Biochemist: The target is a short-chain dehydrogenase from Terribacillus, possibly just one domain of it, and the binder is an 87-residue minibinder.

Target: MYPYVCDLASFTSIHACAEALKTHLPVIDILINNAGIITPKKQYTADGLEMMMGVNHFGHFLLTNLLLGQIKAAPQGRIVVVSSGAYKIGKINLHDLDGTESYTPWRNYGHSKLANLLFTKELSLRLHHSNATVNALHPGAVSTSLGVDRHTGFGKKVHQLLRPFFQSPAKGADTALYLAESPEVQHVSGGYFYKRRIQEVKGQADNEELSKQLWAMSERKVGLTV

Starting binder: MSAYDKIVEKLASKLNEAEDWDGPSIVEFEVEDEDGDKYYVEANPFIPSSLRGKYVAATNNLNVTDPDTGDVVPYSFLRTRDKKRRR

This is the structural model for those sequences.
Amino acid sequence: MYPYVCDLASFTSIHACAEALKTHLPVIDILINNAGIITPKKQYTADGLEMMMGVNHFGHFLLTNLLLGQIKAAPQGRIVVVSSGAYKIGKINLHDLDGTESYTPWRNYGHSKLANLLFTKELSLRLHHSNATVNALHPGAVSTSLGVDRHTGFGKKVHQLLRPFFQSPAKGADTALYLAESPEVQHVSGGYFYKRRIQEVKGQADNEELSKQLWAMSERKVGLTV
Amino acid sequence: MSAYDKIVEKLASKLNEAEDWDGPSIVEFEVEDEDGDKYYVEANPFIPSSLRGKYVAATNNLNVTDPDTGDVVPYSFLRTRDKKRRR
Repeated sequence: MYPYVCDLASFTSIHACAEALKTHLPVIDILINNAGIITPKKQYTADGLEMMMGVNHFGHFLLTNLLLGQIKAAPQGRIVVVSSGAYKIGKINLHDLDGTESYTPWRNYGHSKLANLLFTKELSLRLHHSNATVNALHPGAVSTSLGVDRHTGFGKKVHQLLRPFFQSPAKGADTALYLAESPEVQHVSGGYFYKRRIQEVKGQADNEELSKQLWAMSERKVGLTV
Repeated sequence: MSAYDKIVEKLASKLNEAEDWDGPSIVEFEVEDEDGDKYYVEANPFIPSSLRGKYVAATNNLNVTDPDTGDVVPYSFLRTRDKKRRR
């Protein structure tokens, strides 16, 4: 399969990627929304959104909506959303959706991961009359360069020293593969998983009205509605 | 051609070179823009080999740093062709 470059920080790139995917893949069995970013300093996407919310939520939201037809055309279309336990420190403020007024990297990362769970909840309801499902996961602590420069200087030395205490990337991928392929979850939708087990969500992540409001406002932000 | 355009072009080439997209592959490369400035790129295309041959779409992340300092290069900076206007 030929991979497609899709820059979630650019609606133009997302639209181009979606058109290329639709041309080559009239049916999409599996969509994995695995991209995530943590930015130590506040940055903005090509579309003027705070970077973490823009990439981790709005970019995935747009791409998924553009591909829903192809996913629903699959016999058992599956959408896999990579979230994080950091959702617990996040909060959605409908008057400041991308969280620019009181920016801190970890809290704003948490905002985006909470948005992933609200997205999953609302999309599962919107998919109710189809064979397609959507589930979120927490990958656990994974050996990556996320928030650490692992290729030069001190960041590389710290990453190498602490590697035995992180899950391998293959173990971090295990729950995502389970959700993407396993018959055990073919009829499960709207769930949040850790180590292949469904978890209870709390706080705003369990708020159905907020998930609907975030969805409607996200549609306007990405240009799907006026 | 912006640094962003060169990065996207080289990423697409690197992804096409991969014979075995097995698990947590990290694609890493360096690009040089028309002014001679260098950028280190890291992407994790996360397409495990068990999913190959299926109709799979997956998102990837893109981390860009200055190879000399390790500092994150801002996204807006990468897309700007005129560096004197980057502020």

Where do they meet?

Structural biologist: The binder's third strand pairs with the target strand around Ile30 and Ile32, while its first helix lies against target Pro3, Val5 and Asp7. These structures, and every binding change we discuss, are computational predictions rather than observations.

Biochemist: Each binder mutant is compared with the baseline, the best design so far. What does Ala58Tyr do?

Structural biologist: Ala58, in the third strand, grazes target Ile32. The mutation is predicted to be deleterious. No reliable pose emerges, perhaps because the ring has no room.

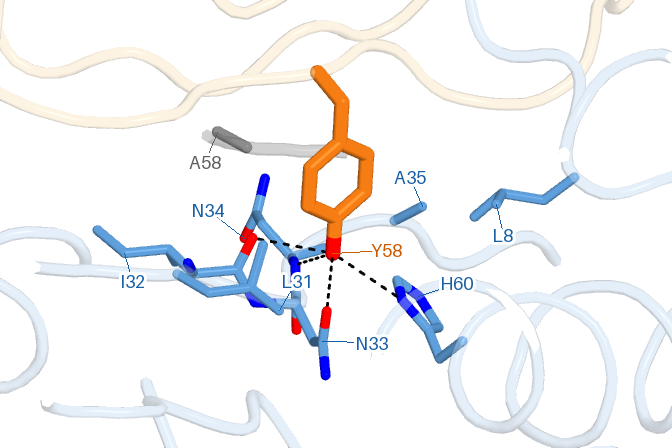
Ala58Tyr near target Ile32 and His60, with the old side chain gray, the new one orange and target residues blue. The close-ups each come from a single predicted structure, whose polar contacts are dashed; some don't hold up in repeat predictions, and the text doesn't count them.

Biochemist: And Leu51Tyr?

Structural biologist: This loop leucine rests against target Ile30 and Glu181. Predicted affinity is essentially unchanged. Tyrosine only brushes Glu181, and the pose shifts, with binder Phe46 trading target Ile32 and Ala173 for Cys6 and Cys17. Gains and losses may cancel.

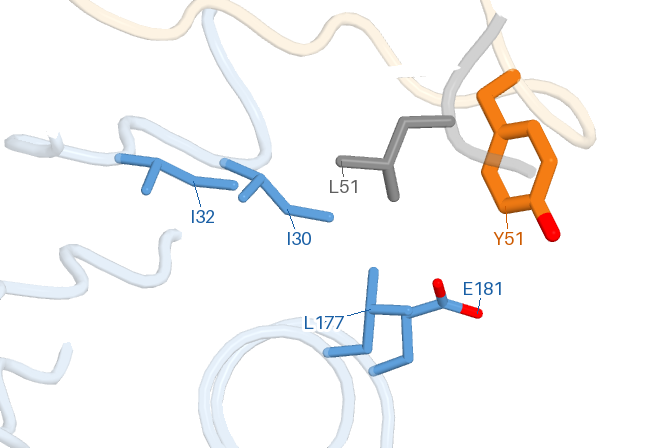
Leu51Tyr with target Ile30, Leu177 and Glu181.

Biochemist: What about Ser76Thr?

Structural biologist: Ser76, in the fourth strand, has no stable target contact. The mutant is expected to be a stronger binder and becomes the baseline. In a shifted pose, threonine hydrogen-bonds to the target backbone at Cys6 and Leu8 and packs against Leu8 and Ala35. Its extra methyl probably fills space while positioning the hydroxyl. Binder Tyr4 also gains hydrogen bonds to the target backbone.

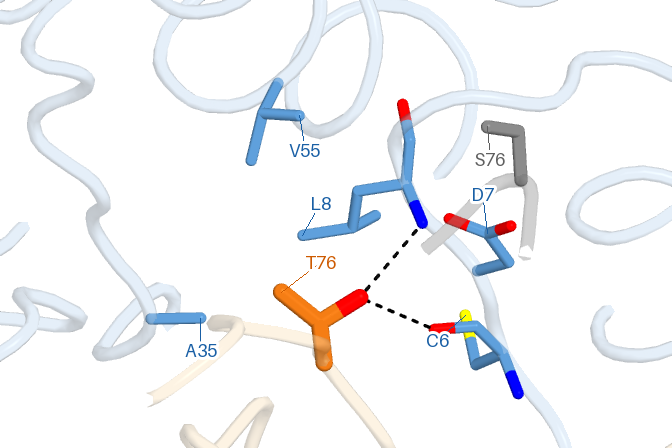
Ser76Thr near target Cys6, Leu8 and Ala35, with the old binder overlaid on the new pose.

Biochemist: How does Leu78Val fare?

Structural biologist: Leu78, in the same strand, pairs backbones with target Tyr4 and packs against it, Cys6, Cys17, Leu21 and Leu63. The mutation is predicted to be neutral and isn't kept. Valine retains the pairing and the cysteine and Leu21 contacts, which apparently suffice.

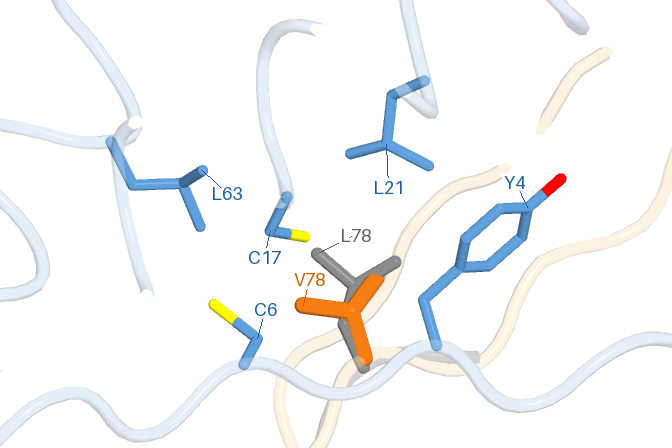
Leu78Val among target Tyr4, Cys6, Cys17, Leu21 and Leu63.

Biochemist: And Ala58Thr together with Thr80Val?

Structural biologist: Ala58 skims target Ile32. Thr80, in the fourth strand, bonds to the target's Tyr2 backbone through both main chain and hydroxyl, and leans on Tyr4 and Leu25. Predicted affinity is far lower. With no dependable pose, this pair alone can't show which mutation is responsible.

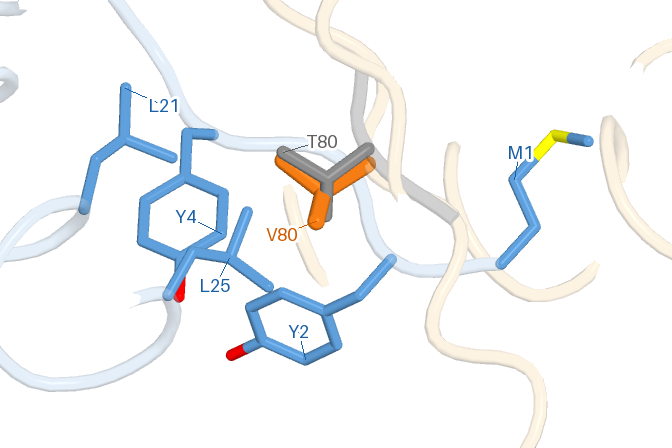
Thr80Val with target Tyr2, Tyr4 and Leu25.

Biochemist: What happens with Pro24Met?

Structural biologist: In the baseline, this loop proline makes no lasting contact with the target. The mutation is predicted to be beneficial and is carried forward. Methionine packs against target Val142, Pro169 and Gly172, while its backbone hydrogen-bonds to Thr144 and Pro169. The likely advantage is twofold: a flexible nonpolar side chain, and a backbone NH that proline lacks.

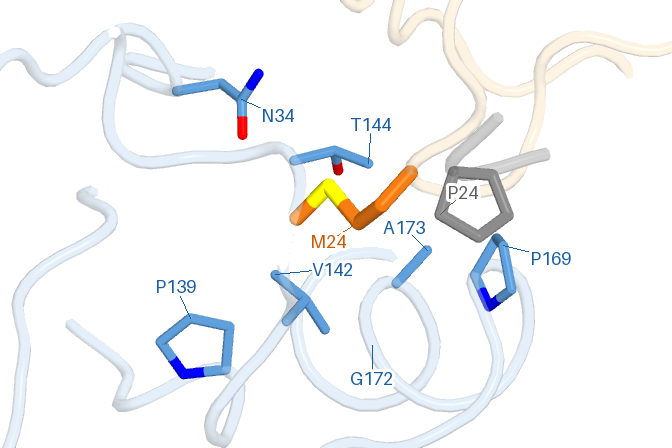
Pro24Met near target Val142, Thr144, Pro169 and Gly172, with the old binder overlaid on the new pose.

Biochemist: And Asn63Lys?

Structural biologist: Asn63, in the third strand, lies against target Gly147. This mutant is expected to be a weaker binder. Lysine finds no steady partner, and binder Val72 loses target Asp149, among other losses. In this baseline, a compact amide may sit more easily along that loop.

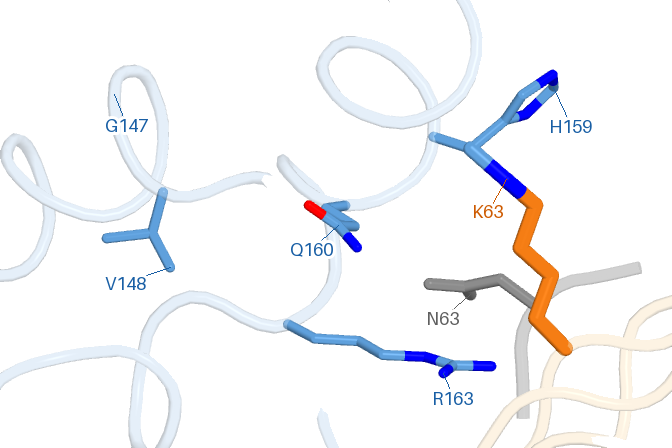
Asn63Lys with target Gly147, Val148 and Arg163.

Biochemist: What about Ala58Thr by itself?

Structural biologist: Ala58 still only grazes target Ile32. The mutation is predicted to be strongly deleterious. Again there is no trustworthy pose, so it could explain the double mutant's result. As with tyrosine, I suspect crowding.

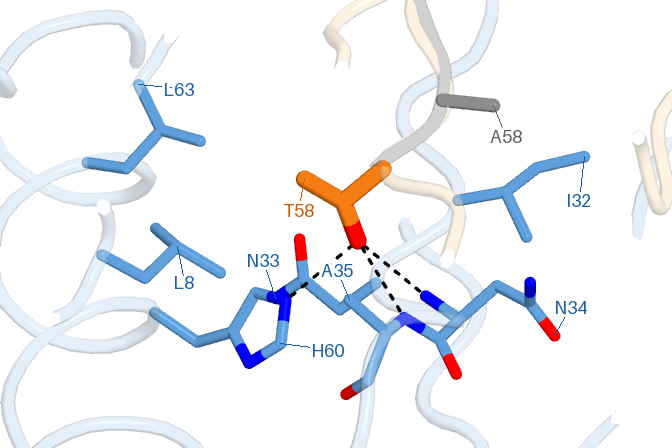
Ala58Thr near target Ile32, Asn33 and His60.

Biochemist: How about Tyr75His?

Structural biologist: Tyr75, in the fourth strand, now makes only glancing contact with target Asp7. Predicted affinity stays about level, so tyrosine remains. Histidine hydrogen-bonds to Asp7, but losses elsewhere, including binder Met24's contact with target Val142, may offset that.

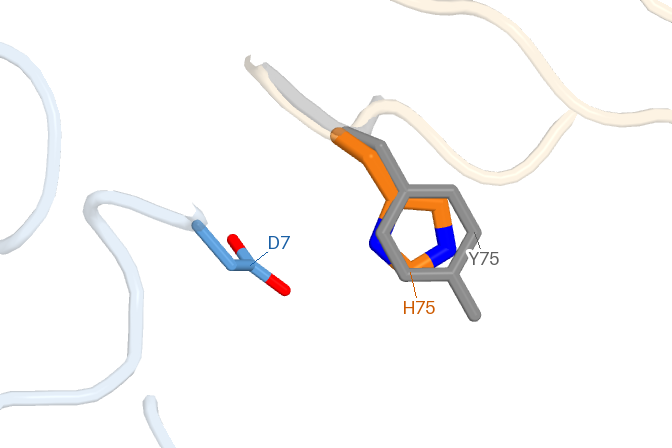
Tyr75His beside target Asp7.

Biochemist: And Tyr75Lys?

Structural biologist: It replaces the same light touch on target Asp7. The mutant is expected to be a much weaker binder. Lysine lies against Asp7 without forming a salt bridge, the pose shifts, and contacts with target Ile30, Thr144 and Gly147 disappear. A ring may matter more here than opposite charge, though the contacts don't establish why.

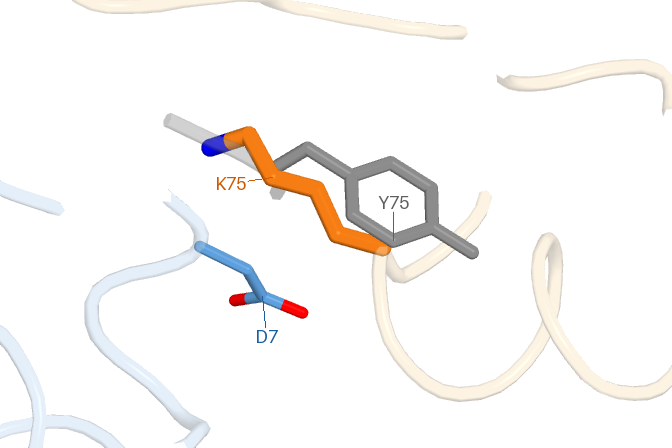
Tyr75Lys beside target Asp7.

Biochemist: What does Thr59Ala with Leu78Val do?

Structural biologist: Thr59, in the third strand, touches target Leu8 and His60 and hydrogen-bonds to Ile32, Asn34, Ala35 and His60. Leu78 sits against target Tyr4, Cys6, Cys17 and Leu21. Predicted affinity is higher, and both mutations join the baseline. Ala59 gives up the side-chain contacts but pairs backbones with Ile32, Asn34 and Ala35, while Val78 drops the packing on Tyr4. Smaller side chains may let the strands settle. Leu78Val was neutral earlier, which hints at alanine, but no mutant isolates Thr59Ala.

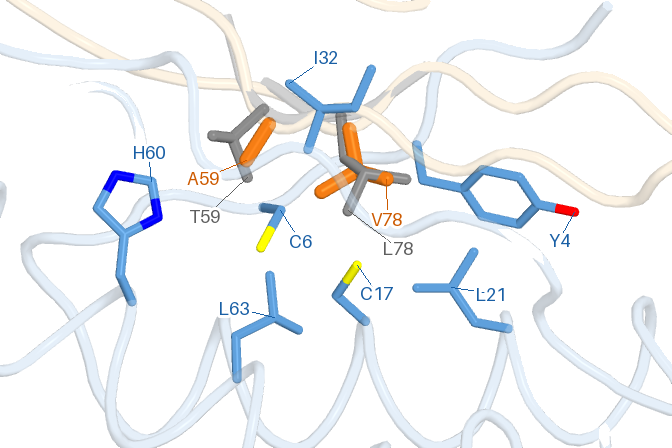
Thr59Ala and Leu78Val with target Cys6, Cys17, Leu21, Ile32 and His60.

Biochemist: And Asn63Lys with Thr80Val?

Structural biologist: Asn63 now touches target Gly147 and hydrogen-bonds to the Val148 backbone, while Thr80 still engages target Tyr2, Tyr4 and Leu25. The pair is predicted to be neutral and isn't adopted. Lysine keeps the Val148 bond, and valine preserves the packing and backbone pairing without a hydroxyl. Lysine's earlier penalty may depend on the baseline or be offset by valine; we can't tell which.

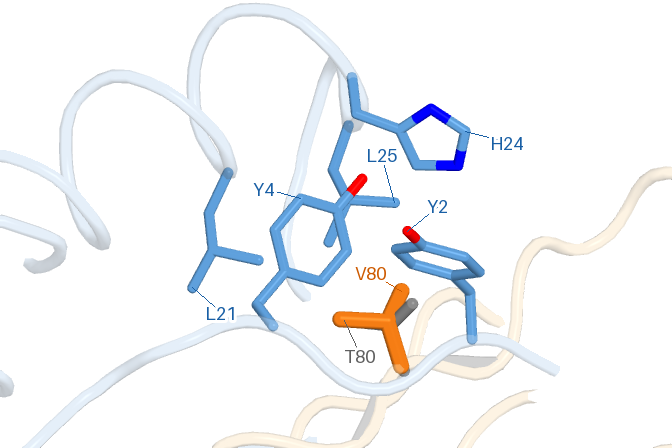
Thr80Val with target Tyr2, Tyr4 and Leu25.

Biochemist: What about Gly53Ala?

Structural biologist: Gly53, in the loop before the third strand, has no regular target contact. Predicted affinity is much lower. Alanine gains contacts with target Asp29, Ile30 and Glu181, but the pose shifts and binder Met24 loses target Val142, Thr144 and Gly172. The loop may need glycine's small size or backbone freedom.

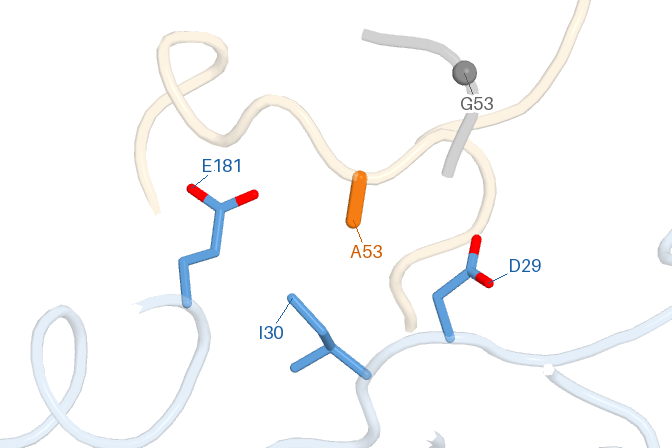
Gly53Ala near target Asp29, Ile30 and Glu181, with the old binder overlaid on the new pose.

Biochemist: How does Ala58Thr behave in this baseline?

Structural biologist: Ala58 now packs properly against target Ile32. The mutant is expected to be a far weaker binder. Once more no convincing pose appears, suggesting that trimming the neighboring residue hasn't made room.

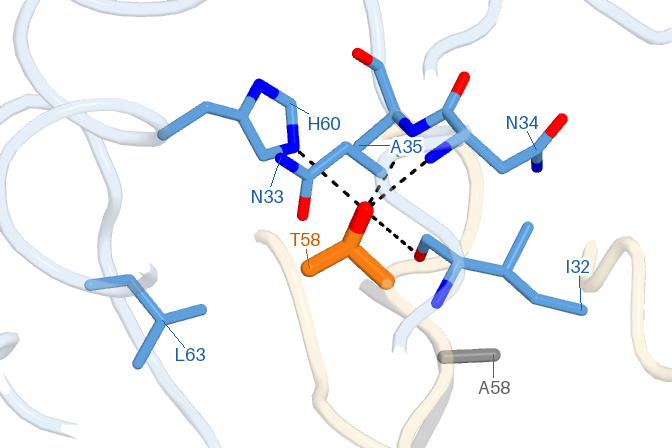
Ala58Thr near target Ile32, Asn34 and His60.

Biochemist: And Asp82Glu?

Structural biologist: Asp82, in the tail after the fourth strand, brushes target Tyr2 and Leu25. The mutation is predicted to be deleterious. Glutamate just reaches target His24 and Leu25, and binder Tyr4 loses its hold on target Asp7. The local contacts don't explain that.

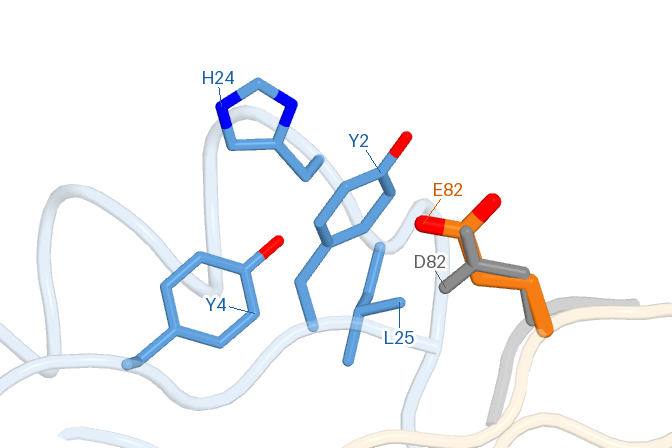
Asp82Glu with target Tyr2, His24 and Leu25.

Biochemist: What about Thr76Ile?

Structural biologist: Thr76 hydrogen-bonds to the target backbone at Cys6 and Leu8 and nestles against Leu8 and Ala35. Predicted affinity falls sharply. Isoleucine keeps the packing and pairs backbones with Cys6, but has no hydroxyl, and binder Tyr4 loses its bonds to target Cys6 and Asp7. Taken with serine, this suggests the site needs both a hydroxyl and modest bulk.

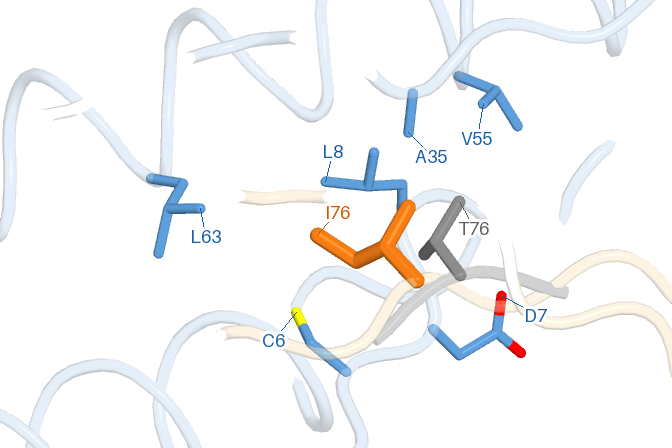
Thr76Ile among target Cys6, Asp7, Leu8 and Ala35.

Biochemist: So which design comes out best?

Structural biologist: The one carrying Pro24Met, Thr59Ala, Ser76Thr and Leu78Val. It is expected to be a much stronger binder than the starting design, and its interface is modelled with confidence.

Final binder: MSAYDKIVEKLASKLNEAEDWDGMSIVEFEVEDEDGDKYYVEANPFIPSSLRGKYVAAANNLNVTDPDTGDVVPYTFVRTRDKKRRR

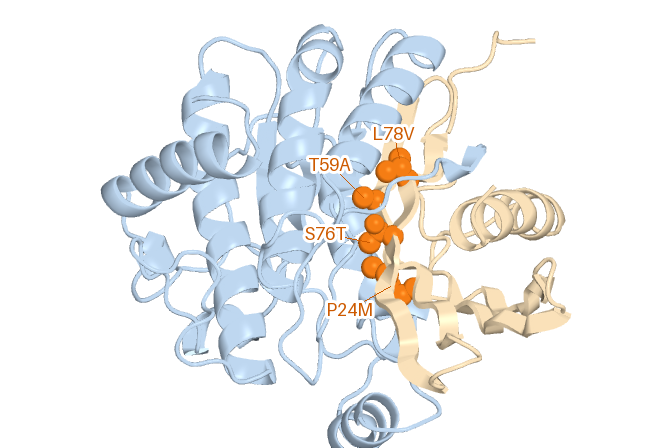
The whole final complex, with the target pale blue, the binder pale orange and the side chains that differ from the start as orange spheres.

Biochemist: What does this target want from a binder?

Structural biologist: The predictions favor backbone pairing along two stretches: binder residues 55 to 59 with target Asp29 to Ala35, and binder 78 and 80 with target Tyr4 and Tyr2. Around these, binder Phe46 and Pro48 cover target Ile32 and Leu177, and binder Glu28 and Glu42 form salt bridges with target Arg150, although those positions were never varied.

Among the binder positions explored, they favor threonine at 76, methionine at 24, glycine at 53, aspartate at 82, and alanine at 58 and, alongside Val78, at 59. Leucine or valine suits 78, and tyrosine or histidine suits 75. They argue against enlarging 53 or 58, putting lysine at 75 or swapping the hydroxyl at 76 for nonpolar bulk, and lysine at 63 offers no predicted gain.